Mutating an antibody Fv against a GCN5-related N-acetyltransferase

Our target was a GCN5-related N-acetyltransferase from Flavobacteriales, or possibly one domain of it. The site was a patch where several strands and loops met a helix, offering a mixture of aromatic, polar and charged side chains.

Here is the target sequence: MEIRIELQENDQQKEFFLYDGDKKIGELTFSVKDGYMIINHTGVNVEYRGQGLAEKLVLKGIDYAKENNLKIRPYCSYVSNYMMKHPEYQDIL

And here is the antibody Fv we started from: VH: QVQLVQSGAEVKKPGSSVKVSCKASGGSINDDAINWVRQAPGQGLEWMGGIIAIYDTINYAQKFQGRVTITADKSTSTAYMELSSLRSEDTAVYYCARKADYDGDGDELLAVWGQGTTVTVSS VL: QSVLTQPPSASGTPGQRVTISCSGSSSNGGIPFINWYQQLPGTAPKLLIYDNDDRRSGVPDRFSGSKSGTSASLAISGLQSEDEADYYCAADDFVILGPVFGGGIKLTVL

Predicted structure:
Amino acid sequence: MEIRIELQENDQQKEFFLYDGDKKIGELTFSVKDGYMIINHTGVNVEYRGQGLAEKLVLKGIDYAKENNLKIRPYCSYVSNYMMKHPEYQDIL
Amino acid sequence: QVQLVQSGAEVKKPGSSVKVSCKASGGSINDDAINWVRQAPGQGLEWMGGIIAIYDTINYAQKFQGRVTITADKSTSTAYMELSSLRSEDTAVYYCARKADYDGDGDELLAVWGQGTTVTVSS
Amino acid sequence: QSVLTQPPSASGTPGQRVTISCSGSSSNGGIPFINWYQQLPGTAPKLLIYDNDDRRSGVPDRFSGSKSGTSASLAISGLQSEDEADYYCAADDFVILGPVFGGGIKLTVL
């Protein structure tokens, strides 16, 4: 298993794609508006769940927000739940 | 595409409880928060609480803490709101609502609403 | 805790432009994103405008939103009789997205 995360952009949305080699196995979808990183979707393919891979996507998103001086709006349930259980990140909400 | 269908109207006596159901049709409730909002006659909208069924994560508005219980049955894609110790001021229409399925068009907010359940509390 | 304040009513005549207001009152100087809901009598609320100024698909372009500082506005141009409804501004607090609603404003089309 060779895990990597790549940023992909278009005019209106950005995605972090999670790969196992050449196979796309997940994504975190977001946009940037008014100083916020608005995270709309986080997903990992069913066969890859239970391995902490969705957390890798969220941590990549948190790093992106910090690097770009953004706060996070967690519009998806995974990130919302993650932030509730990890109070160390609440200062970037 | 996804619709929320709520249980029918109820007439209740003071001091009793009511349990309103909210079933997702054409999709699942598992991945998103289901929120409960009520509206008394001639009044505004009031958030009561919500649940993220897949994580069993529940939050209640302070006003309803101790009287409201929100649950979900993932196998039937149905959320429930139970309000106990009913009073006449609990007479209202009760709505469930969620975000639309993601497709990039306003889907991050409460875009999908159930039809509402009228609960009347009278002697 | 955030409080959203709306006047109780507004009115306009067919064909004209009406502006419906919402103001934030909180210890942190308001909420950065305001959403607008329309509620026709006897129906569930309908999301019109999200994130201050983004119009939901299927909403006529005569509806527009804006926000400046602690104030937000919903503008309706070319007013029609079917626009007679209650209008709510709302904002989210981001832990199980529990919205705070304004008190609502009844729009009458004369």

I'll mark the antibody's heavy-chain residues HC and its light-chain residues LC; anything without those labels belongs to the target. Numbering is sequential along each chain and follows no antibody scheme. All the structures were generated by a model, and every effect on binding was predicted from them rather than measured.

In the starting complex, HC D31, I52, Y55 and T57 lay along the target helix running through S77, N81 and M84. HC Y102 reached the target's strands, LC F33 and F94 both rested against target R73, and LC D53 and D54 formed salt bridges with target K33. A script chose the mutations, making each variant from the best design so far, which I'll call the current lead.

1. We began with LC P32→D, in CDR-L1. This variant's predicted affinity was lower than that of the starting design. The proline had rested against target Y36, and the variant could not be placed on the target with confidence. Plausibly, a charged aspartate was a poor substitute for a rigid, nonpolar ring beside a tyrosine. The starting design remained the current lead.

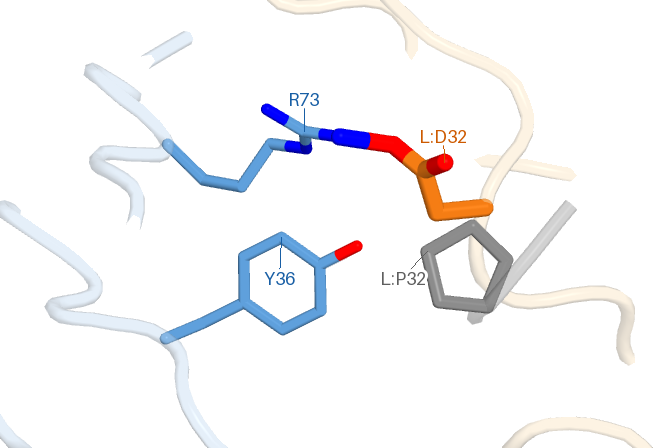
LC P32→D is shown near target Y36 and R73, with the old side chain gray, the new one orange and target residues blue, as in all the close-ups. Each close-up shows one of several predicted models, with close polar atoms joined by dashes; the text follows the consensus of the predictions, so the two can differ.

2. Next came HC Y102→P + LC N52→D, and predicted affinity fell sharply. The tyrosine, in CDR-H3, had hydrogen-bonded to target Q13 and packed against T29 and N40, while the asparagine had just brushed target D34. No reliable pose emerged. Proline may have distorted the loop, and aspartate may have repelled D34, but we couldn't separate those effects. The pair was dropped.

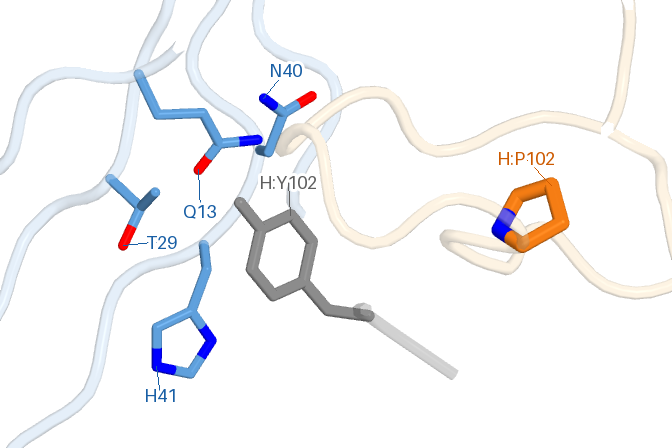
HC Y102→P is overlaid on the earlier design's pose, beside target Q13, T29, N40 and H41.

3. HC Y55→T + HC Y102→L, set against the current lead, was predicted to be weaker. HC Y55, in CDR-H2, had lain across target S77, Y78 and N81, so this variant gave up an aromatic ring at the helix and another at the strands. Its pose was uncertain, and either loss could have been responsible. We kept neither mutation.

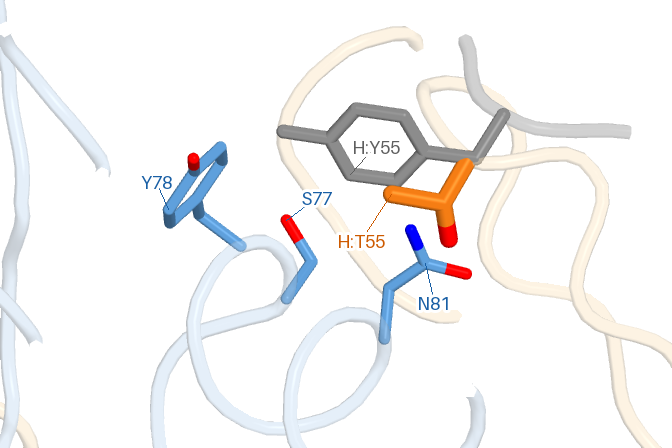
HC Y55→T is overlaid on the earlier pose, with target S77, Y78 and N81.

4. For HC Y55→V alone, the model indicated impaired binding, and the current lead stayed. There was no trustworthy pose to inspect, but this time the cost belonged to one position. My reading is that valine, although hydrophobic, was too short to cover the stretch of helix that the tyrosine had spanned.

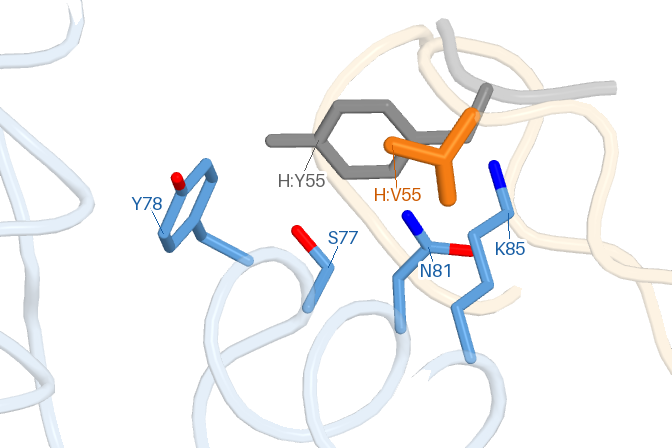
HC Y55→V is overlaid on the earlier pose, near target S77, Y78, N81 and K85.

5. With HC Y102→L + LC F33→E, modelled affinity was lower than the current lead's. LC F33, in CDR-L1, had nestled among target K33, D34, Y36, I38 and R73. The nearby lysine and arginine might seem to invite a glutamate, but their long carbon stems also provide nonpolar surface, which glutamate covers poorly. That remained an inference, since the pose was unresolved and HC Y102 had changed too. The variant was discarded.

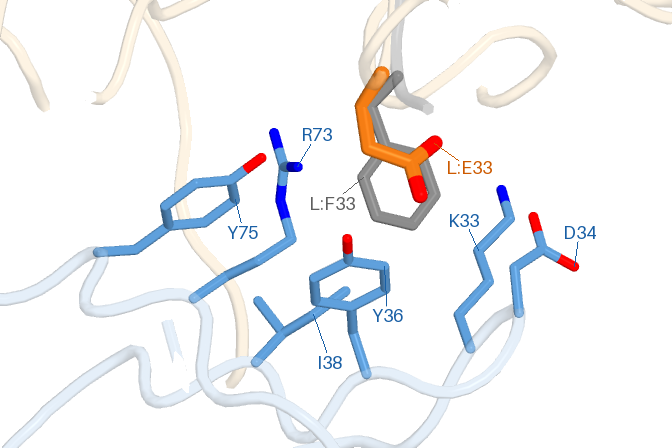
LC F33→E is overlaid on the earlier pose, among target K33, D34, Y36, I38, R73 and Y75.

6. Predicted affinity for HC E108→Y, in CDR-H3, stayed about the same. The glutamate had leaned on target Y75. In a shifted pose, the tyrosine only grazed target S80, while HC D107 came to rest against target S77. Apparently the glutamate was replaceable, but a larger ring offered no net benefit, so the current lead stood.

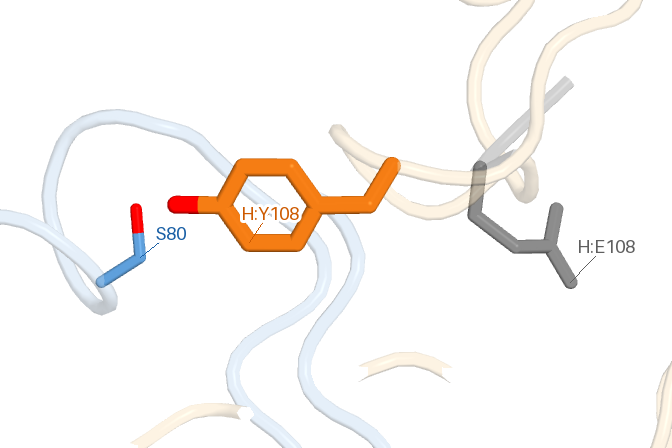
HC E108→Y is shown near target S80, with the old binder laid onto the new pose.

7. HC L109→F + LC D53→G came out weaker than the current lead in the prediction. The leucine had lightly touched target Y75, and the aspartate, in CDR-L2, had formed a salt bridge with target K33. Glycine could not supply that charge pair, and phenylalanine may also have crowded Y75. Without a dependable pose or single mutations, the cause stayed open, and both changes were set aside.

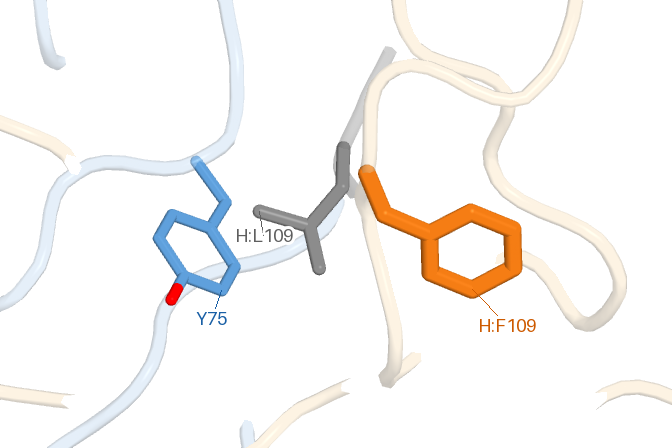
HC L109→F is overlaid on the earlier pose, beside target Y75.

8. For HC Y102→F + HC E108→D, the model reported essentially unaltered binding. Phenylalanine lost the hydrogen bond to target Q13 and only skimmed N40, and the shorter aspartate no longer held target Y75. Elsewhere, LC F94 gained contact with target L93. This suggested that the tyrosine's hydroxyl was dispensable, though the gain elsewhere could have masked a cost. The current lead was retained.

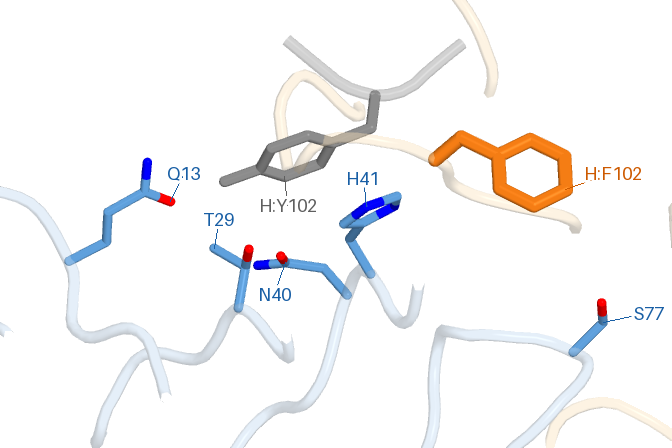
HC Y102→F is shown with target Q13, T29, N40, H41 and S77.

9. Then came LC V95→R, in CDR-L3, and its predicted affinity was higher than the current lead's. Valine had made no consistent contact. Arginine just reached L93, the target's last residue, and neighboring LC F94 packed against L93 as well. A long, positive side chain may have suited the exposed carbonyls near the end of the chain, although the direct contact here was light. This variant became the current lead.

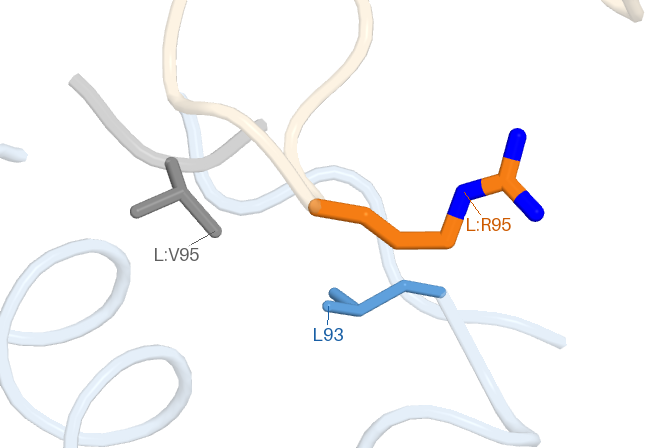
LC V95→R is shown near target L93, with the old binder laid onto the new pose.

10. Predicted affinity for HC A33→I + HC G104→P went up. Neither original residue had steadily touched the target. The isoleucine, in CDR-H1, now brushed target S80, while the proline remained out of contact. HC Y102 gained packing against target Y75 as LC D51 lost it, and LC F94 let go of target L93. Isoleucine may have filled space, or proline may have stiffened CDR-H3; neither could be credited alone. Both were carried forward.

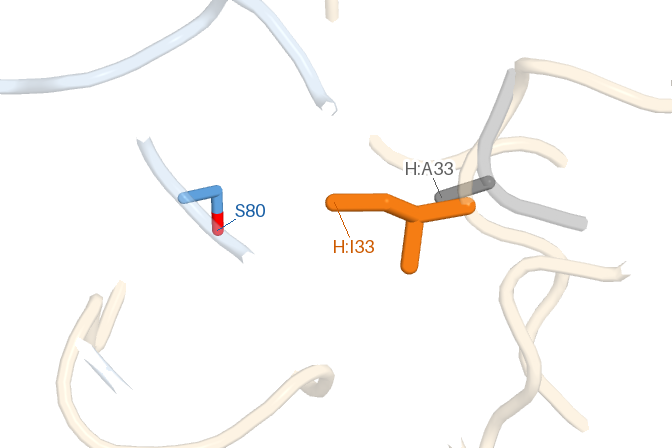
HC A33→I is shown beside target S80.

11. The reversion LC R95→V, compared with the current lead, was predicted to be weaker. By now the arginine was packing against target Q90 and L93 and hydrogen-bonding to their backbones. Valine did none of this. The pose shifted, and packing was lost between HC Y102 and target Y75, LC F94 and target R73, and LC L97 and target M84. The arginine seemed to anchor this edge of the interface, and it stayed.

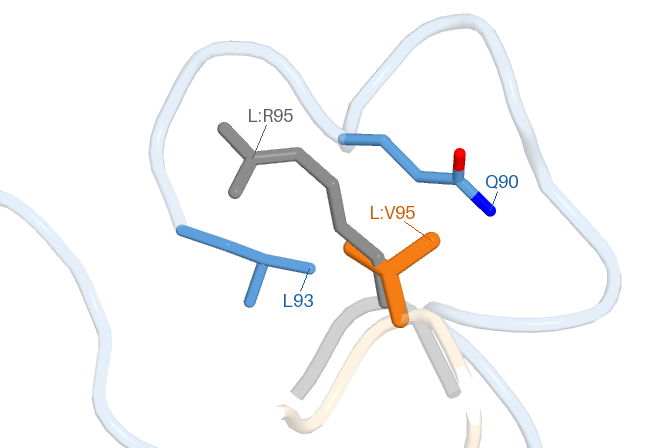
LC R95→V is shown with target Q90 and L93.

12. For LC F94→L, the model indicated severely impaired binding. The phenylalanine had lain against target R73, P74 and Y75. Leucine touched P74 and M84 instead, and the antibody adopted a different pose. Hydrophobicity alone was apparently insufficient here, and the broad, flat ring probably helped set the antibody's orientation. We kept the phenylalanine.

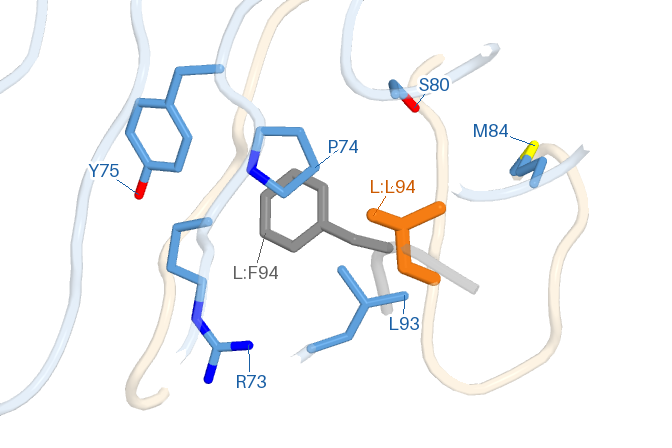
LC F94→L is shown among target R73, P74, Y75, S80, M84 and L93.

13. The same substitution in CDR-L1, LC F33→L, gave about the same computed affinity as the current lead. Leucine preserved packing against target D34, Y36 and R73 and traded K33 for I38. Nearby, LC D51 picked up target K33 and LC N52 hydrogen-bonded to target D34, while LC P32 lost target Y36. So this patch seemed to accept a nonpolar side chain without a ring. With no clear gain, the mutation was not adopted.

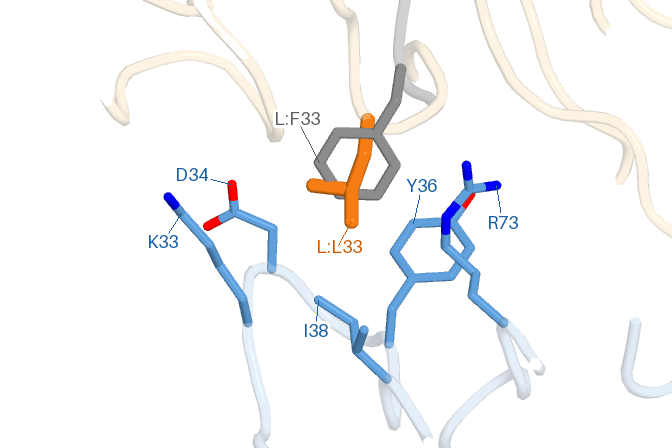
LC F33→L is shown among target K33, D34, Y36, I38 and R73.

14. With HC D101→G, in CDR-H3, predicted affinity rose. Both residues made only glancing contact with target Y75, so the contacts did not explain the result. Removing a charge or freeing the backbone might have helped, but that is conjecture. The glycine joined the current lead.

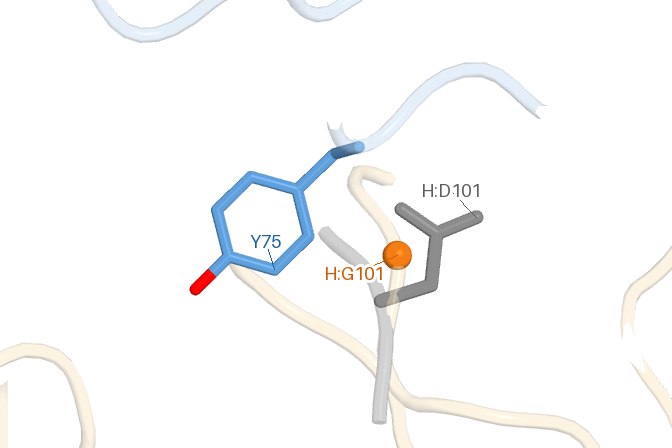
HC D101→G is shown beside target Y75.

15. HC I33→P, against the current lead, was predicted to be far weaker. Isoleucine had grazed target S77 and S80, whereas proline made no lasting contact. LC D92 also lost a hydrogen bond to target Y75, although HC K99 gained packing there. Those changes looked modest for so large a drop, and I suspect that proline, with its restricted backbone and missing amide hydrogen, disturbed the base of CDR-H1. Isoleucine stayed.

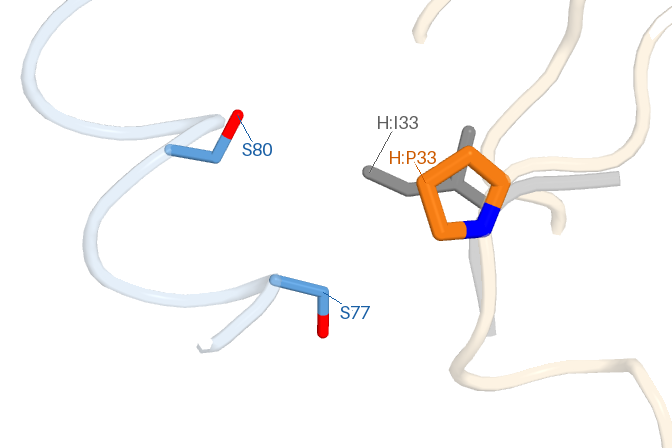
HC I33→P is shown with target S77 and S80.

16. For HC D31→N + HC L109→G, the model returned impaired binding. The backbone hydrogen bond between HC D31 and target S77 gave way to a faint touch, and glycine removed the leucine's packing against target Y75. HC I52 moved from target S77 to N81, and HC T57 and N59 gained target M84, but HC T57 lost its hydrogen bond to target K85 and HC Y102 lost target Y75. Uncovering Y75 was a plausible cause, though neither mutation was tested alone. Both were dropped.

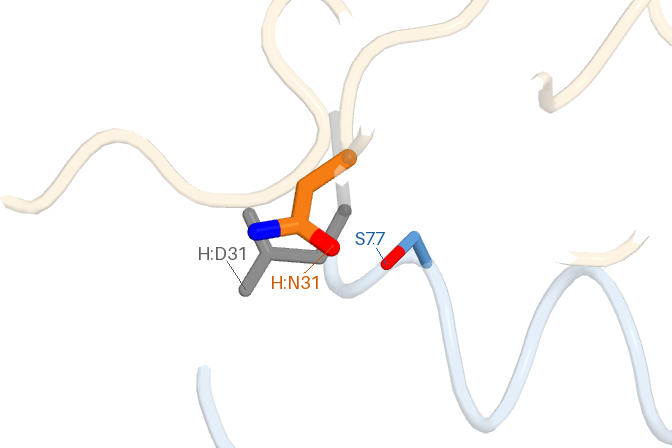
HC D31→N is shown beside target S77.

17. With HC T57→Q, in CDR-H2, expected affinity was lower than the current lead's. Threonine had hydrogen-bonded to target N81 and K85, while glutamine made neither bond and lay against M84. The longer side chain probably carried its polar group past those partners, so threonine remained.

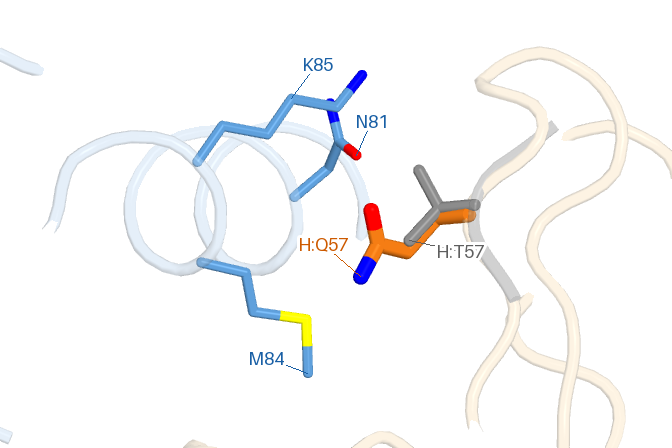
HC T57→Q is shown with target N81, M84 and K85.

The best design overall was therefore variant 14, carrying HC A33→I + HC D101→G + HC G104→P + LC V95→R. It was predicted to bind far better than the start, and its interface was modelled with confidence.

Here is its sequence: VH: QVQLVQSGAEVKKPGSSVKVSCKASGGSINDDIINWVRQAPGQGLEWMGGIIAIYDTINYAQKFQGRVTITADKSTSTAYMELSSLRSEDTAVYYCARKAGYDPDGDELLAVWGQGTTVTVSS VL: QSVLTQPPSASGTPGQRVTISCSGSSSNGGIPFINWYQQLPGTAPKLLIYDNDDRRSGVPDRFSGSKSGTSASLAISGLQSEDEADYYCAADDFRILGPVFGGGIKLTVL

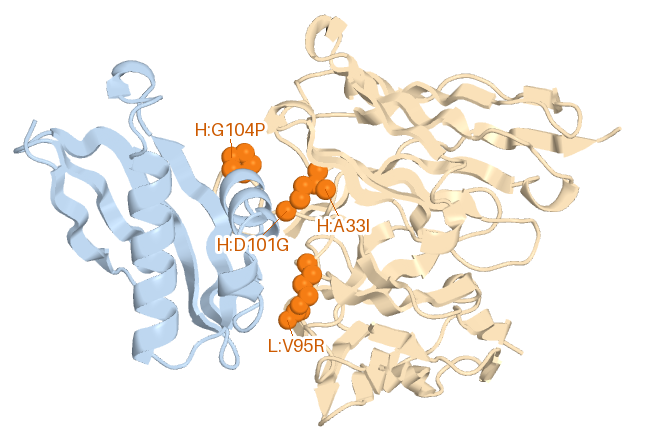
The whole final complex is shown with the target pale blue, the binder pale orange and the side chains that differ from the start as orange spheres.

So what did this target want from a binder? Around target R73, P74 and Y75, the predictions favored an aromatic ring at LC F94, accompanied by packing from HC Y102 and L109 and a hydrogen bond from LC D92. Along the helix, they favored a broad ring at HC Y55 and a short hydrogen-bonding side chain at HC T57, with HC D31 and I52 beside target S77. Near target Y36, either phenylalanine or leucine served at LC position 33, and the acidic LC D53 and D54 remained paired with target K33. At the target's C-terminal end, they favored a long hydrogen-bond donor, LC R95.

The predicted gains came from positions that had initially made little or no contact: that arginine, HC G101, and HC I33 together with HC P104. The predictions argued against shrinking LC F94 or HC Y55, lengthening HC T57, putting aspartate in place of LC P32, or placing proline at HC position 33. More tentatively, because these mutations came in pairs, they also favored keeping a ring at HC position 102, leucine at HC position 109 and the negative charge at LC position 53.